# Nanobody variants against an alphaproteobacterial glutamine amidotransferase

Target, a glutamine amidotransferase from Alphaproteobacteria: MFTLTISDKPIAITNADEEEARELLMSEDFKEDLKYLESEGAPIWDGFATLNVRPATEEEKAEFEGADFDDEEDEDDDEEDGPYIMFLVDVTDPDEADED

Starting nanobody, numbered sequentially along the chain: QVQLVESGGGLVQPGGSLRLSCAASGFYAKILYYARMGWFRQAPGQGLEAVAAIRLLPRRTYYADSVKGRFTISRDNSKNTLYLQMNSLRAEDTAVYYCAASQGYDYDPFEYFDYWGQGTLVTVSS

Structure prediction before any mutation:
């Protein structure tokens, strides 16, 4: 598992392999969304702070596993397996912030 | 476990309107970047056809050309319910409509849905 950090703050974790994790977490689409989506009343990324992709810590892995969205049956014998990206911070969509 | 339950299907005349609902449970859309929901349909003897999809975070909607301007996909976050508003219905819209959901990556908004409802029948006939 790999974690995206912004100025050393953990932001998102993925279960993709290293090559795919870097491609997805550093993609132009994801970066634009980080500038648009908010956490704690501000954009997640200011467009300038350092982005880094590193191996996830044990605490970050545990957070991903603890957010296991349902029971183990969720994985239908390994067939359904596009990688996930899970946010490690509270995220709001400004367009839905009116009244979520 | 993700569960999807459709409702709102029925018989309607051409030019009429119908609103489908899909109640979702076990779906944690707010923390997953790739979370999507969508509507698919299957006419008798035909393959599965994509109708509309919605990405949840940030919200973005997509439509098949055959329904663009007539159908509207939307979601009520507070009820975790997906909707399809169908206007200006035509005989060719007759099909079983399926709600679907995905939590994993795909750059095609209509590909690789993991979870499926049972379907609700829409019949457009005079």
């Amino acid at each position: 598992m790999f974690t995206l950090t912004i100025s050393d703050k953990p932001i998102a974790i993925t279960n993709a392999d290293e090559e795919e994790a870097r491609e997805l977490l550093m993609s132009e689409d994801f970066k634009e969304d980080l500038k648009y989506l908010e956490s704690e009343g501000a954009p997640i990324w200011d467009g300038f702070a350092t982005l880094n992709v590193r191996p996830a810590t044990e605490e970050e892995k545990a957070e991903f596993e603890g957010a296991d969205f349902d029971d183990e049956e969720d994985e239908d014998d390994d067939e359904e397996d596009g990688p996930y990206i899970m946010f490690l911070v509270d995220v709001t969509d400004p367009d839905e912030a009116d009244e979520d | 476990q993700v569960q999807l339950v459709e409702s709102g299907g029925g018989l309607v005349q051409p030019g009429g309107s119908l609103r489908l609902s899909c109640a979702a449970s076990g779906f944690y859309a707010k923390i997953l970047y790739y979370a999507r929901m969508g509507w698919f349909r299957q006419a008798p003897g035909q393959g599965l056809e994509a109708v509309a999809a919605i990405r949840l975070l940030p919200r973005r909607t997509y439509y098949a050309d055959s329904v663009k301007g007539r159908f509207t996909i939307s979601r009520d976050n507070s009820k975790n319910t997906l909707y399809l508003q169908m206007n200006s219905l035509r005989a060719e819209d007759t099909a079983v409509y399926y709600c679907a959901a995905s939590q994993g990556y795909d750059y095609d908004p209509f590909e690789y849905f993991d979870y499926w409802g049972q379907g609700t029948l829409v019949t457009v006939s005079s």

All structures and binding outcomes here are computed predictions, not measurements.

## CDR1 and CDR2 around target F87

The swap Y33Q gives a predicted interface far worse than that of the starting design, which serves as the reference. Binder Y33 lies against target F30, D33, I85 and F87, hydrogen bonds to D33, and pairs its backbone with that of I85. Glutamine can form hydrogen bonds too, but the variant cannot be placed reliably on the target, which suggests that the ring matters.

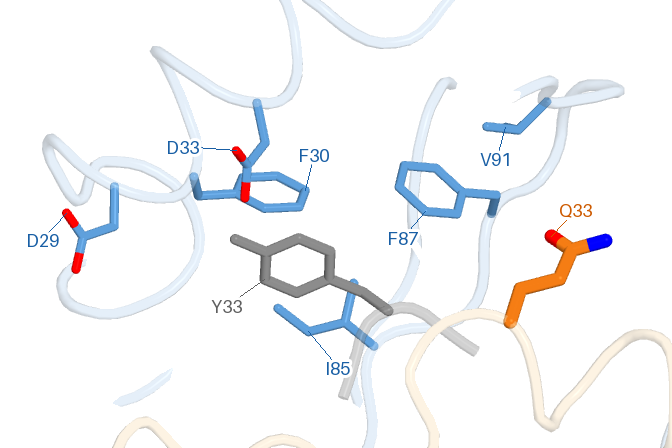
Y33Q laid onto the reference pose, with the old side chain in gray, the new one in orange, and target residues including F30, D33, I85 and F87 in blue. In every panel, a dashed line is a polar contact in that particular model; a bond that most other predictions lack is treated as absent in the text.

As modelled, Y28L+Y33W makes little difference to binding and is not kept. Binder L28 touches target F69 as the tyrosine does. W33 retains all the contacts of Y33 and adds target D29, so a larger aromatic seems to fit. Binder R55 gains a salt bridge to target D33, while binder R59 loses one to target E96.

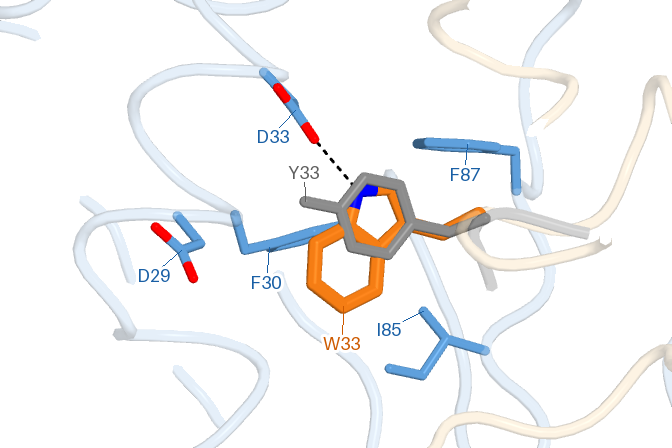
Y33W beside target D29, F30, D33, I85 and F87.

Versus the reference, Y34W is predicted to bind about equally well, so Y34 stays. The tyrosine has no stable contact, whereas tryptophan reaches target L24, P83, Y84 and I85. Binder Y105 loses its own contact with L24, so the new packing may partly just replace the old.

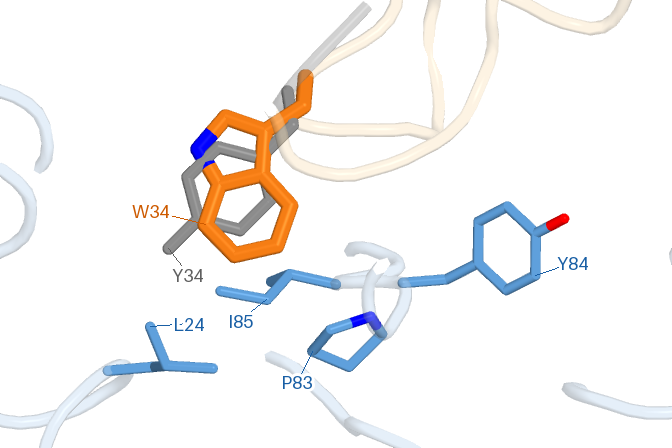
Y34W with target L24, P83, Y84 and I85.

If the binder acquires L57Y, the complex is expected to be far less stable. L57, in CDR2, sits among the hydrophobic target residues L37, F87 and V91. With tyrosine no dependable binding mode emerges, perhaps because the longer, polar-tipped ring does not fit there.

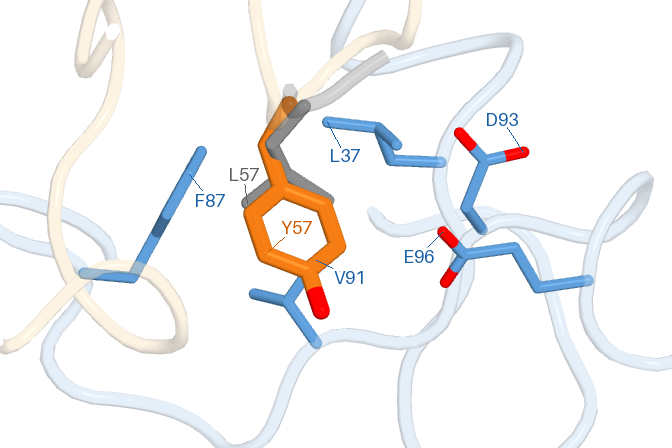
L57Y near target L37, F87 and V91.

The computed interface for Y33R is far poorer than the reference's, and the starting design remains in place. Arginine could in principle pair with target D33, yet the variant finds no convincing position. Complementary charge apparently cannot replace a ring lying against target F30, I85 and F87.

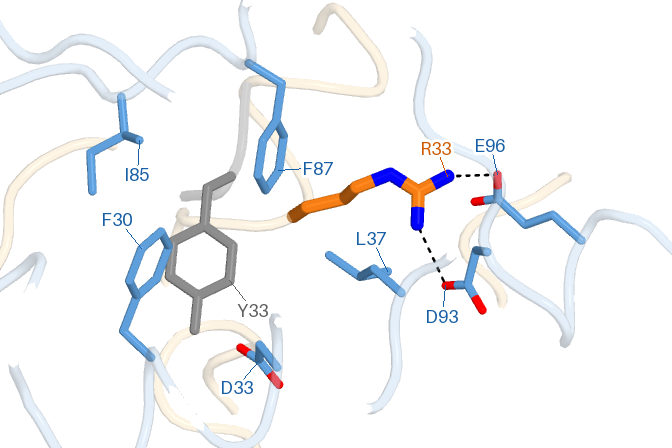
Y33R with target F30, D33, I85 and F87.

## CDR3 at the acidic loop, and CDR1 along the target strand

G104R is a predicted gain for binding and becomes the reference. In CDR3, G104 only grazes target G82, P83 and Y84. Arginine forms a salt bridge with target D78, rests against D81, G82 and Y84, and hydrogen bonds to the G82 backbone. A long, positive side chain plausibly suits this acidic loop, enough to outweigh the lost bridge between binder R59 and target E96.

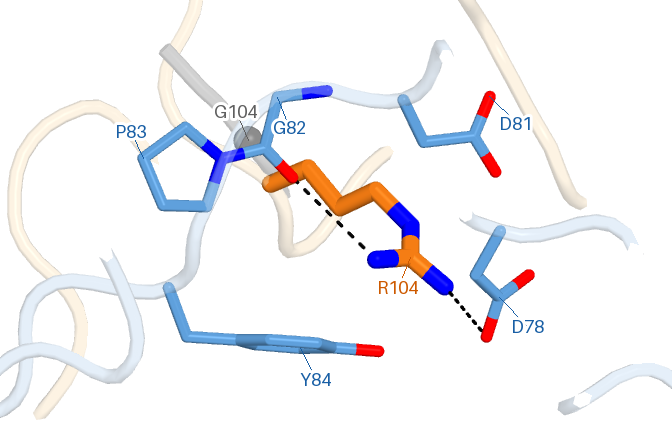
G104R beside target D78, D81, G82 and Y84.

Against this reference, L32P+R104G is predicted to bind far worse. The arginine's contacts vanish, and binder position 32 keeps target F69 but lets go of M86. The binder shifts: its I31 loses target M86 and the backbone bond to F87, its Y105 trades packing on target I85 for P83, and its R60 gains a bridge to target D33. Undoing G104R probably explains part of the drop, and proline may add to it by constraining the CDR1 backbone.

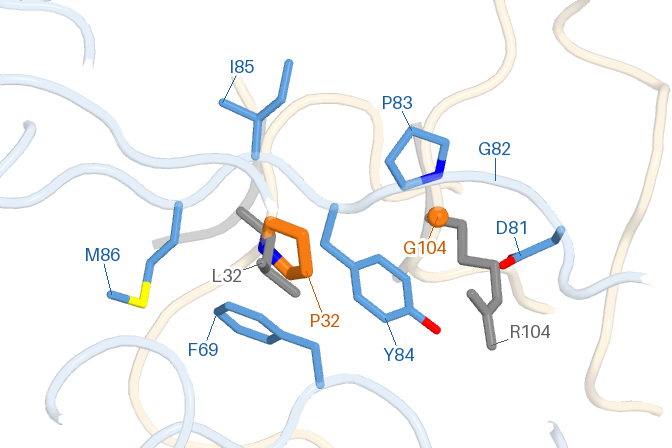
L32P+R104G with target F69 and the stretch from D81 to M86.

With I31V+Y34G, the complex is expected to be more stable, and both swaps are carried forward. Like isoleucine, binder V31 touches target M86 and pairs with the F87 backbone. Binder Y34 only brushes target D29 and D33, and glycine makes no lasting contact. Elsewhere, binder R60 gains a bridge to target D33 and binder Q103 reaches target F69, while R104 gives up its bonds to target D78 and G82. Smaller side chains may let the loops settle differently, but neither swap can be credited alone.

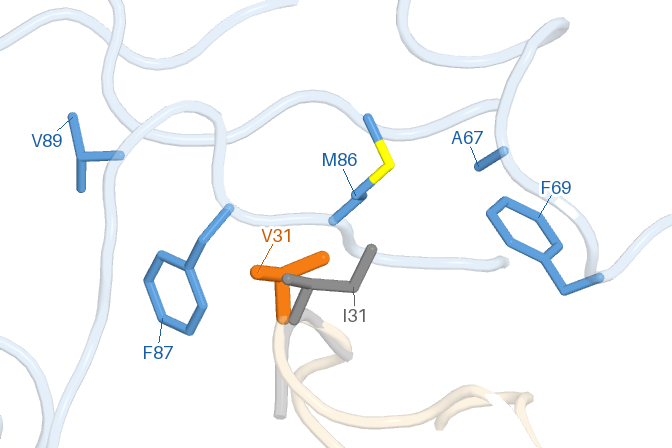
I31V near target F69, M86 and F87.

## CDR2 and CDR1 at the target helix and nearby loops

The predicted interface for R59K is about equal to the reference's, so R59 stays. Both residues make a backbone hydrogen bond to target D93. Lysine adds packing and a salt bridge with target E96, but that pairing seems to be worth little.

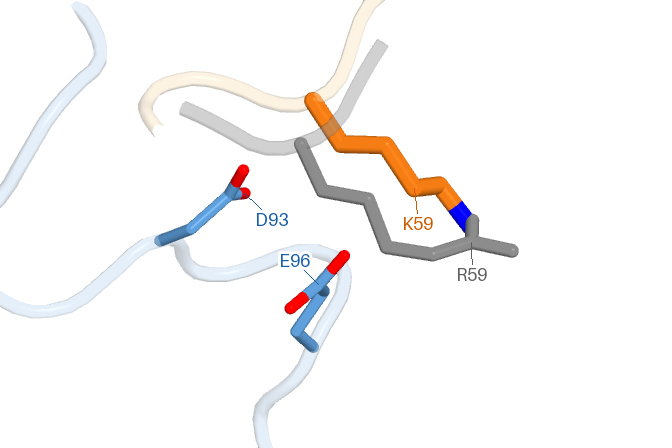
R59K with target D93 and E96.

As computed, Y33L+Y115I is a large loss for binding. Binder L33 still touches target F30, D33 and I85 and keeps its backbone bond, but loses F87 and the hydrogen bond to D33. Binder position 115 loses only glancing contact with target F69 and E72, and binder Y28 also comes away from F69. The other variants at position 33 make Y33L the likelier cause, though it is not isolated here.

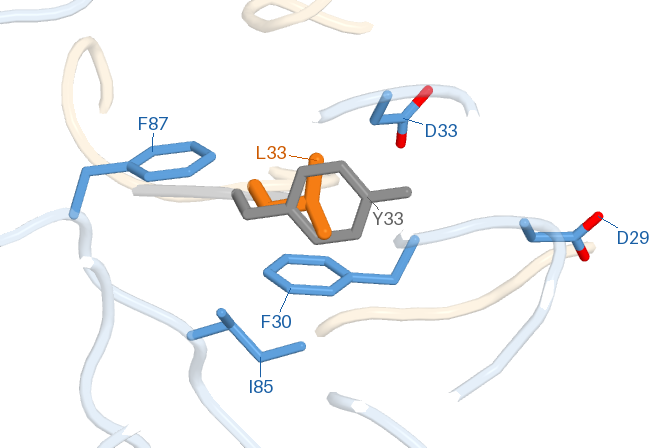
Y33L beside target F30, D33, I85 and F87.

Compared with the reference, P58K+R104W is predicted to bind far more weakly. Binder P58 rests on target D33, Y36 and L37. Lysine gives up L37, bridges to D33, and makes a backbone bond to target D93 as binder R59 loses its own. At binder position 104, tryptophan loses target Y84 and the salt bridge that arginine now makes with D81. Either swap could be responsible, and the new charge pair does not compensate.

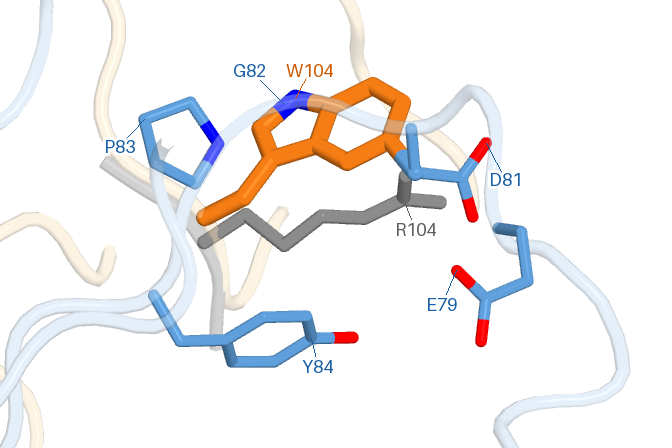
R104W with target E79, D81, G82 and Y84.

Should the binder take Y33S, the modelled complex is far less stable. Serine keeps the backbone bond to target I85 and some contact with I85 and F87, but no longer reaches F30 or D33. Binder R104 regains its bond to the target G82 backbone, to little apparent effect. Backbone pairing at position 33 seems insufficient without the ring.

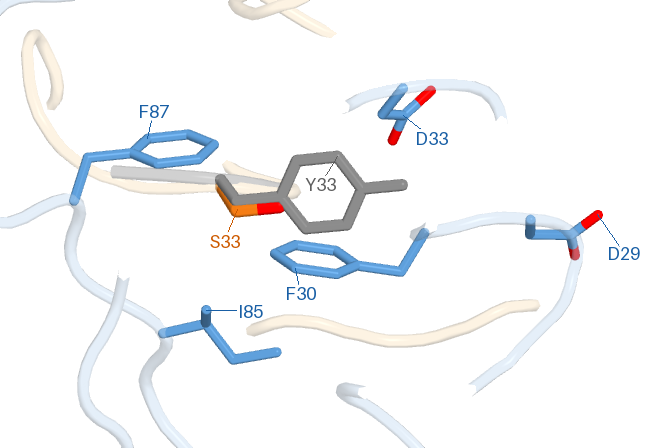
Y33S near target F30, D33, I85 and F87.

## Around target Y84 and across the CDRs

The predicted interface for L32F+Y112N is better than the reference's, and this variant takes its place. Binder L32 touches target F69 and M86, while phenylalanine lies against Y84 and M86, favorable partners for an aromatic ring. In CDR3, N112 meets target D81, where tyrosine has no persistent contact. Binder R104 recovers its bond to the target G82 backbone, and binder Q103 leaves target F69. Both swaps make new contacts, so the gain belongs to the pair.

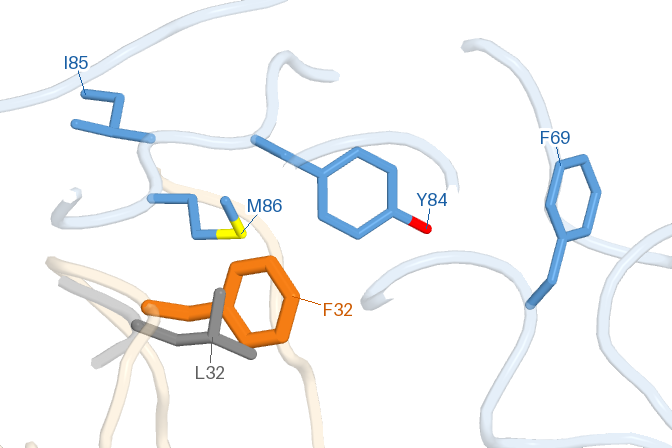
L32F with target F69, Y84, I85 and M86.

By prediction, G26R+Y107E is neutral for binding, and it is not adopted. Binder position 26 makes no steady contact as either glycine or arginine. Binder Y107 just skims target D29, and glutamate has no regular partner, so both positions appear peripheral.

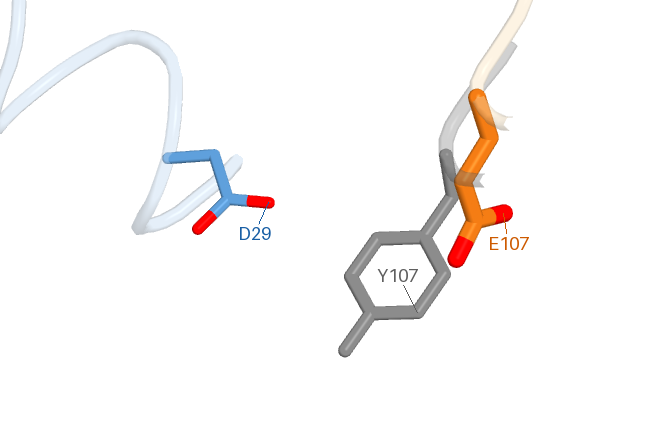
Y107E and target D29.

Versus the reference, D114E is expected to bind about as well, and D114 stays. This CDR3 aspartate sits near the like charge of target D78, whereas the longer glutamate hydrogen bonds to target Y84. The exchange looks favorable, and the contacts do not explain why it brings no gain.

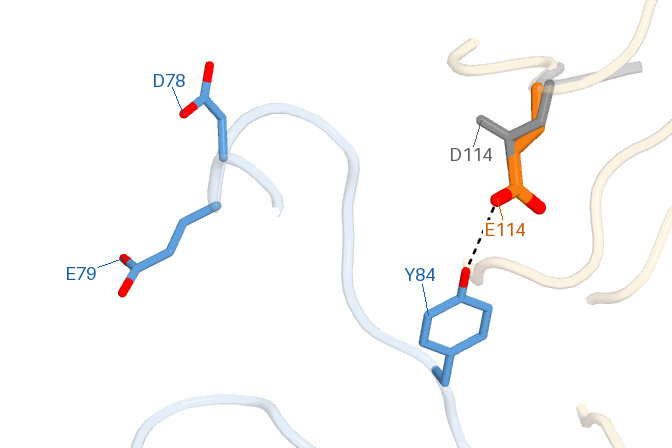
D114E beside target D78, E79 and Y84.

If the binder acquires Y33S+P58Q, the complex is predicted to be far less stable. Binder S33 touches target F30, I85 and F87 but loses D33. Binder Q58 hydrogen bonds to D33 instead, while giving up proline's contacts with target Y36 and L37. Binder L57 loses target V91, and R59 exchanges its backbone bond to target D93 for a salt bridge. New CDR3 contacts with target L24 and D81 do not rescue the variant. Since Y33S is very costly alone, the share of P58Q is unclear.

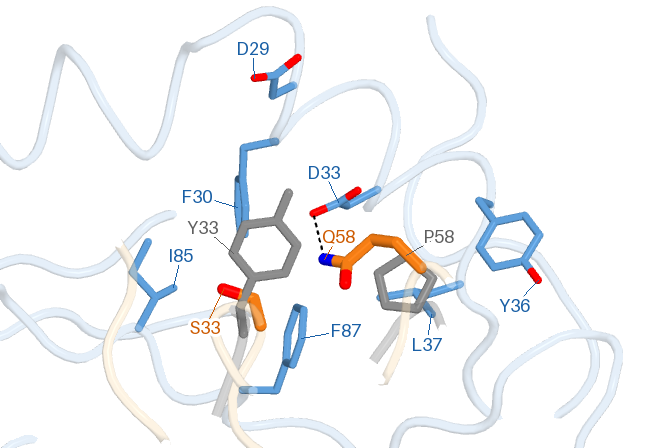
Y33S+P58Q with target F30, D33, Y36, L37, I85 and F87.

## The whole interface

The best design carries I31V+L32F+Y34G+G104R+Y112N. It is predicted to bind far better than the start, and its interface is modelled with confidence.

Its sequence: QVQLVESGGGLVQPGGSLRLSCAASGFYAKVFYGARMGWFRQAPGQGLEAVAAIRLLPRRTYYADSVKGRFTISRDNSKNTLYLQMNSLRAEDTAVYYCAASQRYDYDPFENFDYWGQGTLVTVSS

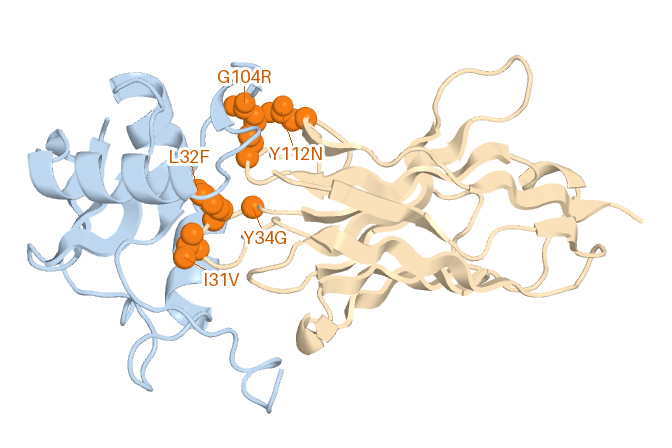
The whole final complex, with the target in pale blue, the binder in pale orange, and side chains that differ from the start as orange spheres.

The predictions favor a large aromatic at binder position 33 that covers target F30, I85 and F87 and hydrogen bonds to D33. Tyrosine does this, and tryptophan appears tolerated. In CDR2 they favor leucine at 57 against target L37, F87 and V91 and, less certainly, proline at 58 against target Y36 and L37. In CDR3 they favor arginine at 104, facing the target's acidic loop.

Binder positions 31, 33 and 105 make backbone hydrogen bonds to target F87, I85 and P83, respectively. Around them, valine at 31 with glycine at 34, and phenylalanine at 32 with asparagine at 112, are favored as pairs.

The predictions argue against non-aromatic residues at binder position 33 and tyrosine at 57. From combined swaps only, they also caution against proline at 32, lysine or glutamine at 58, and tryptophan at 104. Extra contacts from binder W34, K59 or E114 bring no predicted benefit.